# Reshaping a minibinder for the 3-isopropylmalate dehydratase small subunit

The starting design is a 94-residue minibinder that rests its first and third helices, and loops between them, against the small subunit of 3-isopropylmalate dehydratase from Pyrococcus horikoshii. All structures and binding effects here are computed, and would need experiments to confirm them.

Target sequence: MITTGKVWKFGDDISTDEITPGRYNLTKDPKELAKIAFIEVRPDFARNVRPGDVVVAGKNFGIGSSRESAALALKALGIAGVIAESFGRIFYRNAINIGIPLLLGKTEGLKDGDLVTVNWETGEVRKGDEILMFEPLEDFLLEIVREGGILEYIRRRGDLCIR

Starting binder: MTKAQEIMRKTYNIFKYYFEGGEYTKEVIKDARKDVRELKELAKKELGIEESEYPFSADDIPDATEDNSDEYLEDNIAAVFLDIIITVEEIENR

Modelled complex:
Amino acid sequence: MITTGKVWKFGDDISTDEITPGRYNLTKDPKELAKIAFIEVRPDFARNVRPGDVVVAGKNFGIGSSRESAALALKALGIAGVIAESFGRIFYRNAINIGIPLLLGKTEGLKDGDLVTVNWETGEVRKGDEILMFEPLEDFLLEIVREGGILEYIRRRGDLCIR
Amino acid sequence: MTKAQEIMRKTYNIFKYYFEGGEYTKEVIKDARKDVRELKELAKKELGIEESEYPFSADDIPDATEDNSDEYLEDNIAAVFLDIIITVEEIENR
Repeated sequence: MITTGKVWKFGDDISTDEITPGRYNLTKDPKELAKIAFIEVRPDFARNVRPGDVVVAGKNFGIGSSRESAALALKALGIAGVIAESFGRIFYRNAINIGIPLLLGKTEGLKDGDLVTVNWETGEVRKGDEILMFEPLEDFLLEIVREGGILEYIRRRGDLCIR
Repeated sequence: MTKAQEIMRKTYNIFKYYFEGGEYTKEVIKDARKDVRELKELAKKELGIEESEYPFSADDIPDATEDNSDEYLEDNIAAVFLDIIITVEEIENR
């Protein structure tokens, strides 16, 4: 899983409501959720993001008790994955559930607008001549994400592969 | 296999059963909630994992109403079962 795209950088404590604001009376439709992604805190995001772009954030990305809407919106936009220092526990599970890869680590070396090549399996992030290393998901979670989420994993693998 | 791995595999296989069935009636939802509760009781008995360790609960599985599509129900059931798998693995690797 290697992708090339632009960094969209956010700060700490990005809530699921900031990702998909509830005031927009959202349906469960991923295409409609995609249109309002970050609409209140970064209105240019949904209009300008390209498939393969990367969300980068600080601590506690995706905090809150919201449903799967935040992860669904990002997937519908074609976000390659999320790199953050840490994730909200509900967002983490929802991202893996639908096959959004995640990397953990300090993100100070990644700037808004950087063009990066990310290996989501190894945690290597390349920007120009610089290589940054992040912590990838545990192996069995990587396998679920590689298949595109738990439903696709079941269709293709049959059994849970753990050691 | 460790007790944690056995519970993770059991949880996965139970969700796989519901997914392969493909229809999410009121009875299926009731049974899925019961299985989630029983899996968590097993994890408590065998591994000491308390309900408070899980971000999701059996009650996070939505009701089978006309407003909730099979796809919506399926995704939410999957999230609750995967939550058990991830939480069990996290605690055993602490």

Helix 1 lies along a largely hydrophobic target stretch from Ile150 to Ile162. Helix 3 crosses the target's Arg93, Asn97 and Phe140, while a loop covers its Arg89 and Ile90. Each trial is compared with the template, meaning the best design so far. Replacements are always in the binder.

## Trial 1

What does serine in place of Ala78 do?

Predicted affinity increases, and the variant becomes the template. On helix 3, alanine only grazes the target's Asn97, Ile150 and Leu151. Serine hydrogen-bonds to that asparagine, which may help in this setting.

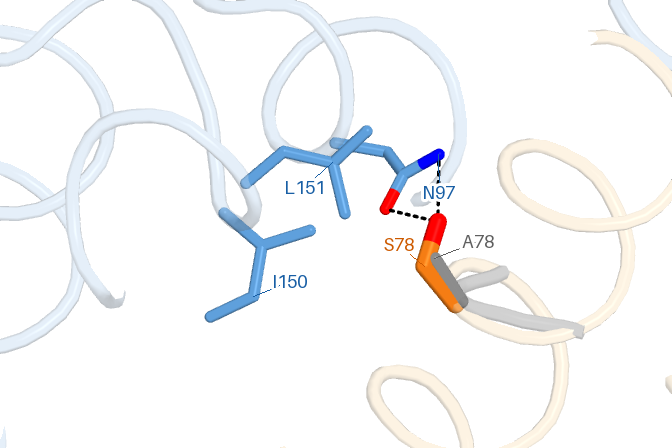
Serine (orange) in place of Ala78 (gray), with target Asn97, Ile150 and Leu151 (blue). These views use one predicted model apiece and draw its polar contacts as dashes; only those that persist from model to model count as bonds in the text.

## Trial 2

What about tryptophan in place of Pro55, tyrosine in place of Ala79 and asparagine in place of Glu89?

The design ranks far lower, so the template stays. The loop tryptophan adds contact with target Ile90. On helix 3, tyrosine reaches target Glu68, and asparagine hydrogen-bonds to target Glu138. However, binder Tyr12 loses its hold on target Gly158. The larger rings may shift the binder, though no replacement can be blamed individually.

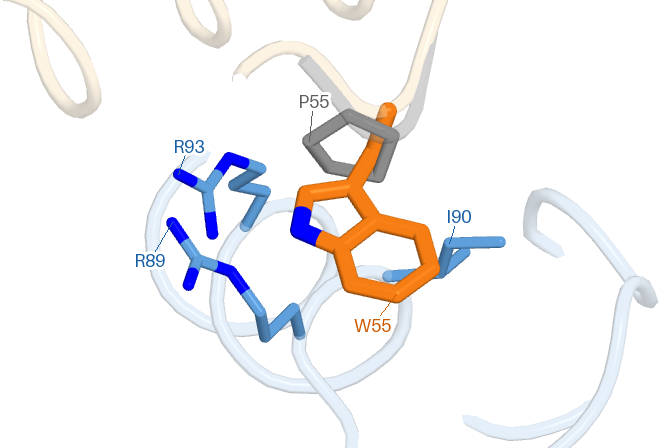
Tryptophan in place of Pro55, with target Arg89, Ile90 and Arg93.

## Trial 3

How do glutamine in place of Glu6, leucine in place of Phe15 and alanine in place of Pro55 fare?

Together they are predicted to stabilize the complex, and all carry forward. Position 6 makes no lasting target contact either way. Leucine, on helix 1, trades target Leu151 for Ile150, while alanine trades target Arg93 for Ile90. Binder Ser52 gains a backbone hydrogen bond to target Arg89, suggesting that the loop settles differently without proline's rigid ring.

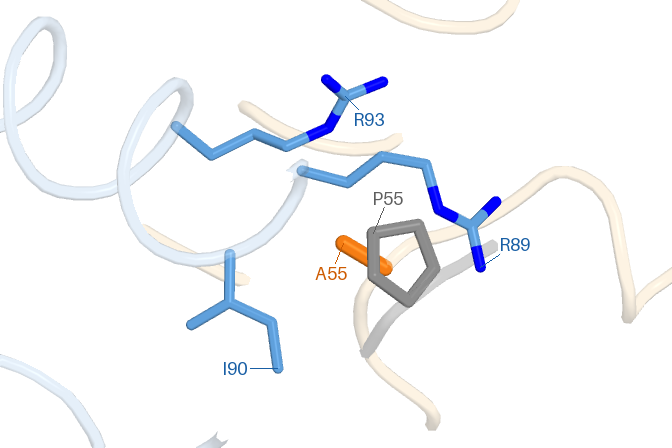
Alanine in place of Pro55, with target Arg89, Ile90 and Arg93.

## Trial 4

What follows from phenylalanine in place of Glu89?

Predicted affinity is essentially unchanged, and the template stands. The ring keeps contact with target Phe140 and removes a negative charge beside target Glu138. That looks favorable, so the contacts do not explain the lack of gain.

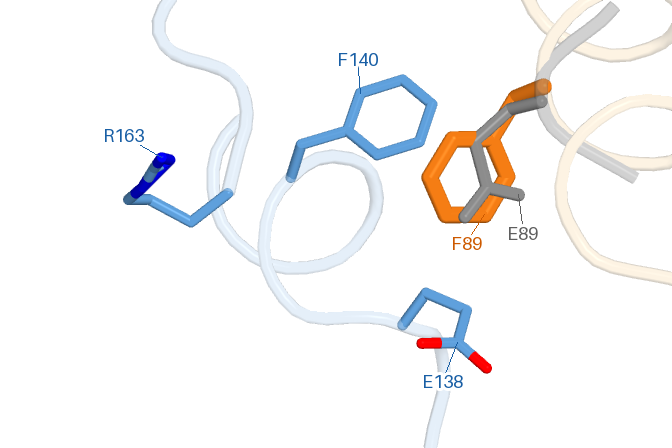
Phenylalanine in place of Glu89, with target Glu138, Phe140 and Arg163.

## Trial 5

What happens with glutamate in place of Gln5, phenylalanine in place of Tyr54 and aspartate in place of Asn68?

The variant ranks about level with the template and is set aside. Position 5 still touches target Ile162, and position 54 still bonds to target Arg89 through its backbone. At loop position 68, a hydrogen bond to target Lys28 becomes a salt bridge. Keeping the same partners may explain the tie.

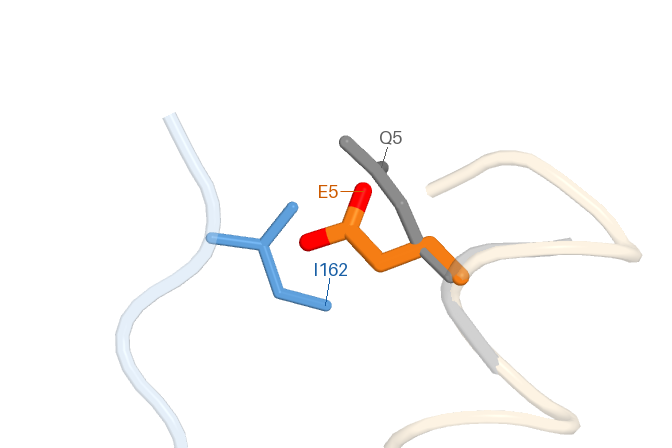
Glutamate in place of Gln5, with target Ile162.

## Trial 6

What is the effect of proline in place of Ala55?

By the model, this design is far less likely to bind, and alanine stays. Alanine rests against target Arg89 and Ile90, whereas the proline variant cannot be placed reliably, leaving its contacts unknown. Proline may restrict the loop unfavorably, although earlier templates accommodate it.

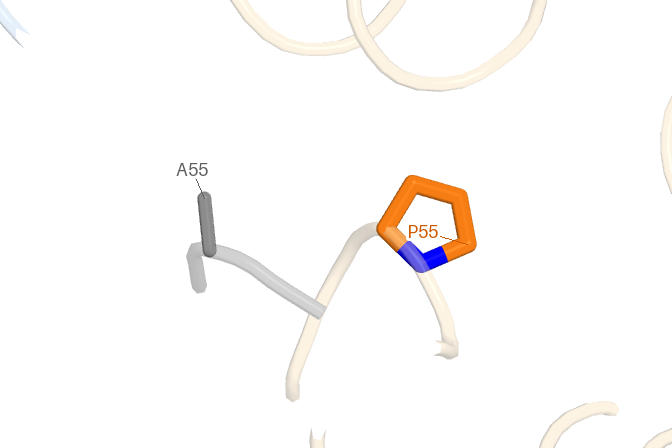
Proline in place of Ala55, with the old binder laid onto the new pose and no target residue near enough to draw.

## Trial 7

What comes of methionine in place of Gln5, isoleucine in place of Met8 and glutamate in place of Tyr72?

The set is expected to reduce affinity and is dropped. Position 5 keeps its contact with target Ile162, but position 8 loses target Phe140. On helix 3, a ring lying against target Lys28 and Glu68 gives way to a negative charge near the latter. Lost packing and repulsion could both contribute.

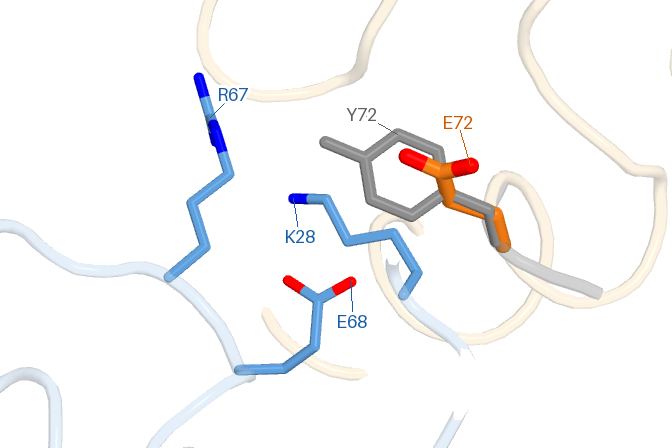
Glutamate in place of Tyr72, with target Lys28, Arg67 and Glu68.

## Trial 8

Where do glutamate in place of Gln6, arginine in place of Asp75 and alanine in place of Ser78 leave the design?

It ranks slightly higher and becomes the template. Arginine, on helix 3, keeps the backbone hydrogen bond to target Asn97, adds a salt bridge to target Glu68 and leans on target Leu72. Alanine gives up serine's hydrogen bond, and position 6 still has no steady partner. Arginine is a plausible source of the gain, but is not tested alone.

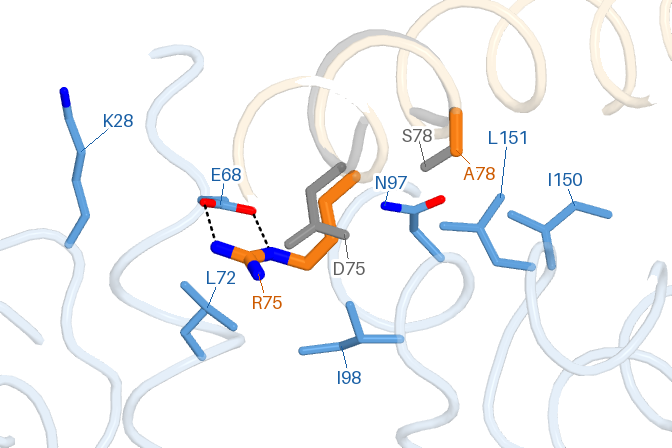
Arginine in place of Asp75 and alanine in place of Ser78, with target residues including Glu68, Leu72, Asn97 and Leu151.

## Trial 9

What does serine in place of Ala78 do in this template?

Predicted affinity hardly moves, so alanine remains. Serine restores the hydrogen bond to target Asn97, and both side chains touch target Leu151. Set beside trial 1, this suggests that serine's value depends on the surrounding sequence.

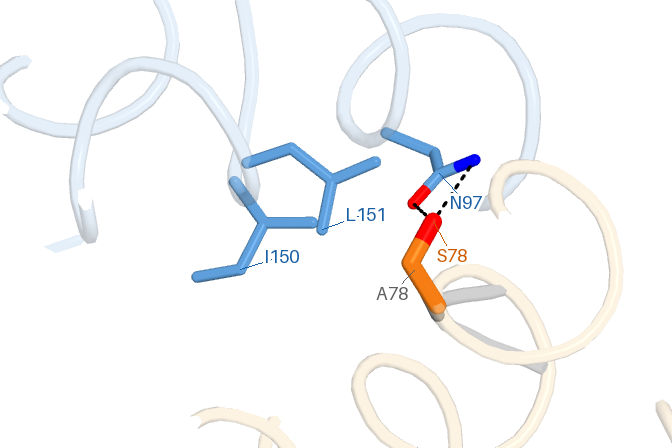
Serine in place of Ala78, with target Asn97, Ile150 and Leu151.

## Trial 10

How about valine in place of Met8, aspartate in place of Ser52 and alanine in place of Glu74?

The ranking is much the same, and the template is kept. Valine retains target Ile162 but loses Phe140, alanine only brushes target Leu151, and position 52 keeps its backbone bond to target Arg89. New contact between binder Leu82 and target Ile150 may offset the losses.

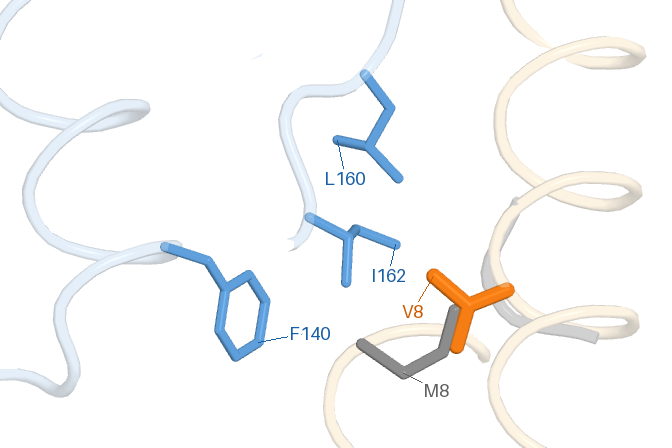
Valine in place of Met8, with target Phe140, Leu160 and Ile162.

## Trial 11

What results from glutamate in place of Gln5, histidine in place of Arg9 and valine in place of Phe19?

These helix 1 replacements leave predicted affinity about where it is, and none is retained. Glutamate adds a salt bridge to target Arg163. Histidine touches target Leu160 without arginine's hydrogen bond to its backbone, and valine falls short of target Arg155. Gains and losses may cancel.

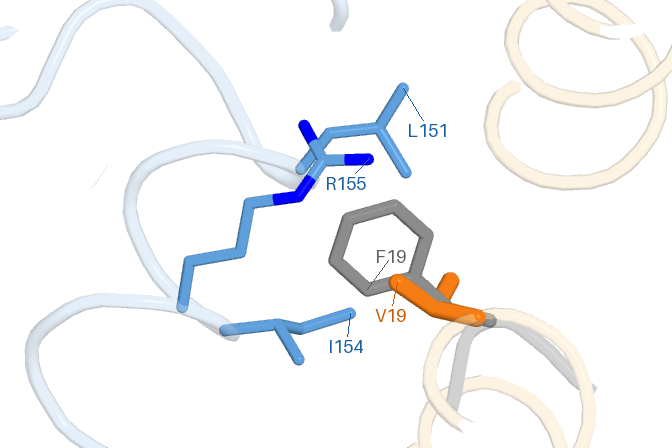
Valine in place of Phe19, with target Leu151, Ile154 and Arg155.

## Trial 12

How does the design respond to methionine in place of Arg9, glycine in place of Phe56 and tryptophan in place of Ile85?

The combination is predicted to destabilize the complex greatly, and the template holds. Methionine loses the hydrogen bond to target Leu160, and glycine removes the loop ring that covers target Ile90. On helix 3, tryptophan meets target Ile144 and Ile150 instead of Phe140. Its bulk may displace helix 1, where binder Gln5 and Met8 both lose target Ile162, but the effects cannot be separated.

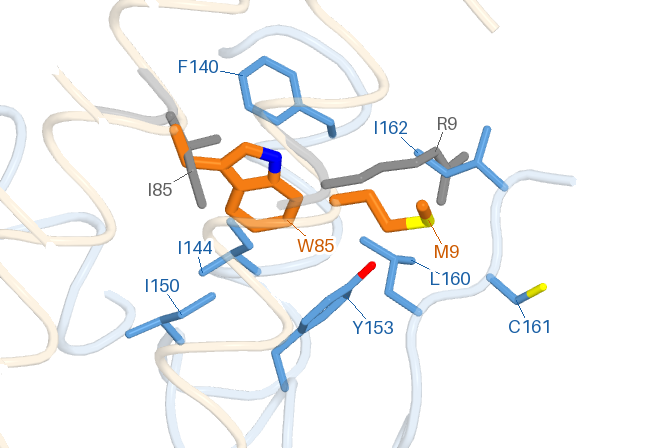
Methionine in place of Arg9 and tryptophan in place of Ile85, with target residues including Phe140, Ile144, Ile150, Leu160 and Ile162.

## Trial 13

What do methionine in place of Lys16, lysine in place of Asn76 and threonine in place of Leu82 bring?

Predicted affinity decreases sharply, so none carries forward. On helix 1, methionine loses lysine's hydrogen bond to the backbone of target Gly158. Position 76 only skims the target before and after. Threonine, on helix 3, keeps target Asn97 but loses Ile96, perhaps being too short and polar for that hydrophobic neighbor.

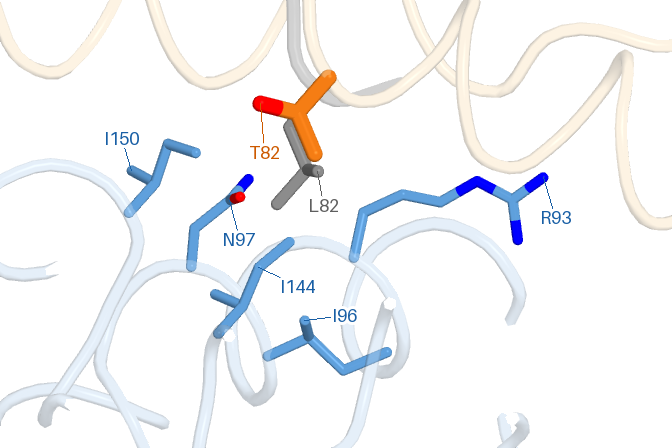
Threonine in place of Leu82, with target residues including Ile96 and Asn97.

## Trial 14

How do glutamine in place of Asn68, glutamate in place of Thr87 and valine in place of Glu89 compare with the template?

The variant ranks lower and is not kept. Glutamine loses the hydrogen bond to target Lys28, and valine scarcely reaches target Phe140. Glutamate turns a hydrogen bond with target Arg93 into a salt bridge, while binder Arg9 and Lys16 lose their bonds to the target backbone. The losses may outweigh the added charge pairing.

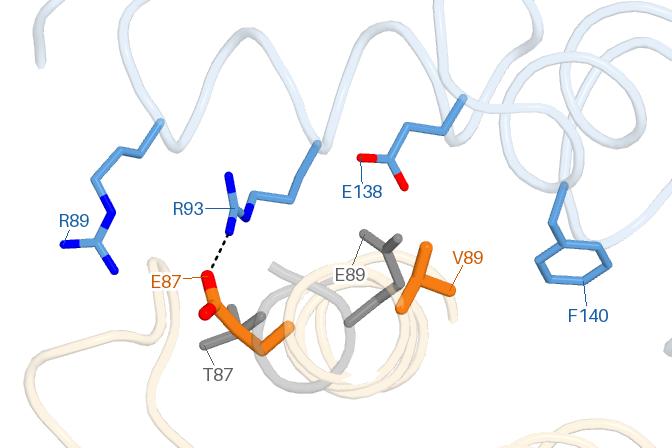
Valine in place of Glu89 and glutamate in place of Thr87, with target Arg89, Arg93, Glu138 and Phe140.

## What does this target want from a binder?

The best design comes from trial 8 and ranks far higher than the start, with a confidently predicted interface. Its net replacements are leucine in place of Phe15, alanine in place of Pro55 and arginine in place of Asp75.

Final binder: MTKAQEIMRKTYNILKYYFEGGEYTKEVIKDARKDVRELKELAKKELGIEESEYAFSADDIPDATEDNSDEYLERNIAAVFLDIIITVEEIENR

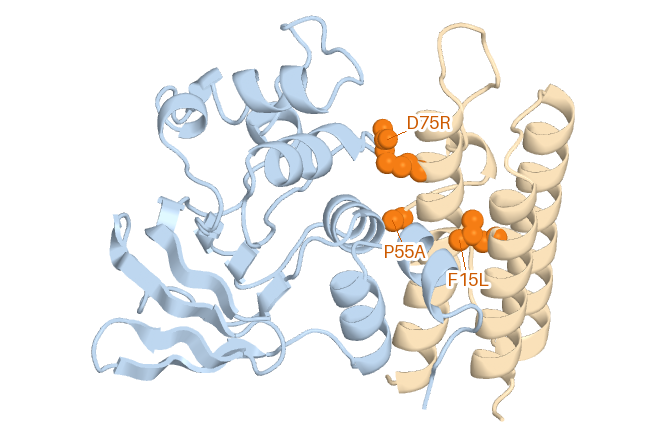
The final complex, with the target pale blue, the binder pale orange and side chains that differ from the start as orange spheres.

On helix 1, the predictions favor a hydrophobic face, with Tyr12, Leu15 and Phe19 around target Ile154, accompanied by binder Arg9 and Lys16 as hydrogen-bond donors to the target backbone. In the binder's loop they favor small Ala55, the choice best supported by a lone replacement, beside aromatic Phe56.

On helix 3, they favor aliphatic Leu82, Ile85 and Ile86 for packing, acidic Asp83 and Glu90 facing target Arg93, and binder Tyr72 and Arg75 beside target Glu68. Much of this rests on contacts and grouped replacements. Binder position 78 accepts alanine or serine, and position 89 glutamate or phenylalanine.

The predictions most clearly disfavor returning proline to position 55. More tentatively, they argue against large rings at 55, 79 or 85, a negative charge at 72, and smaller side chains at 56 or 82.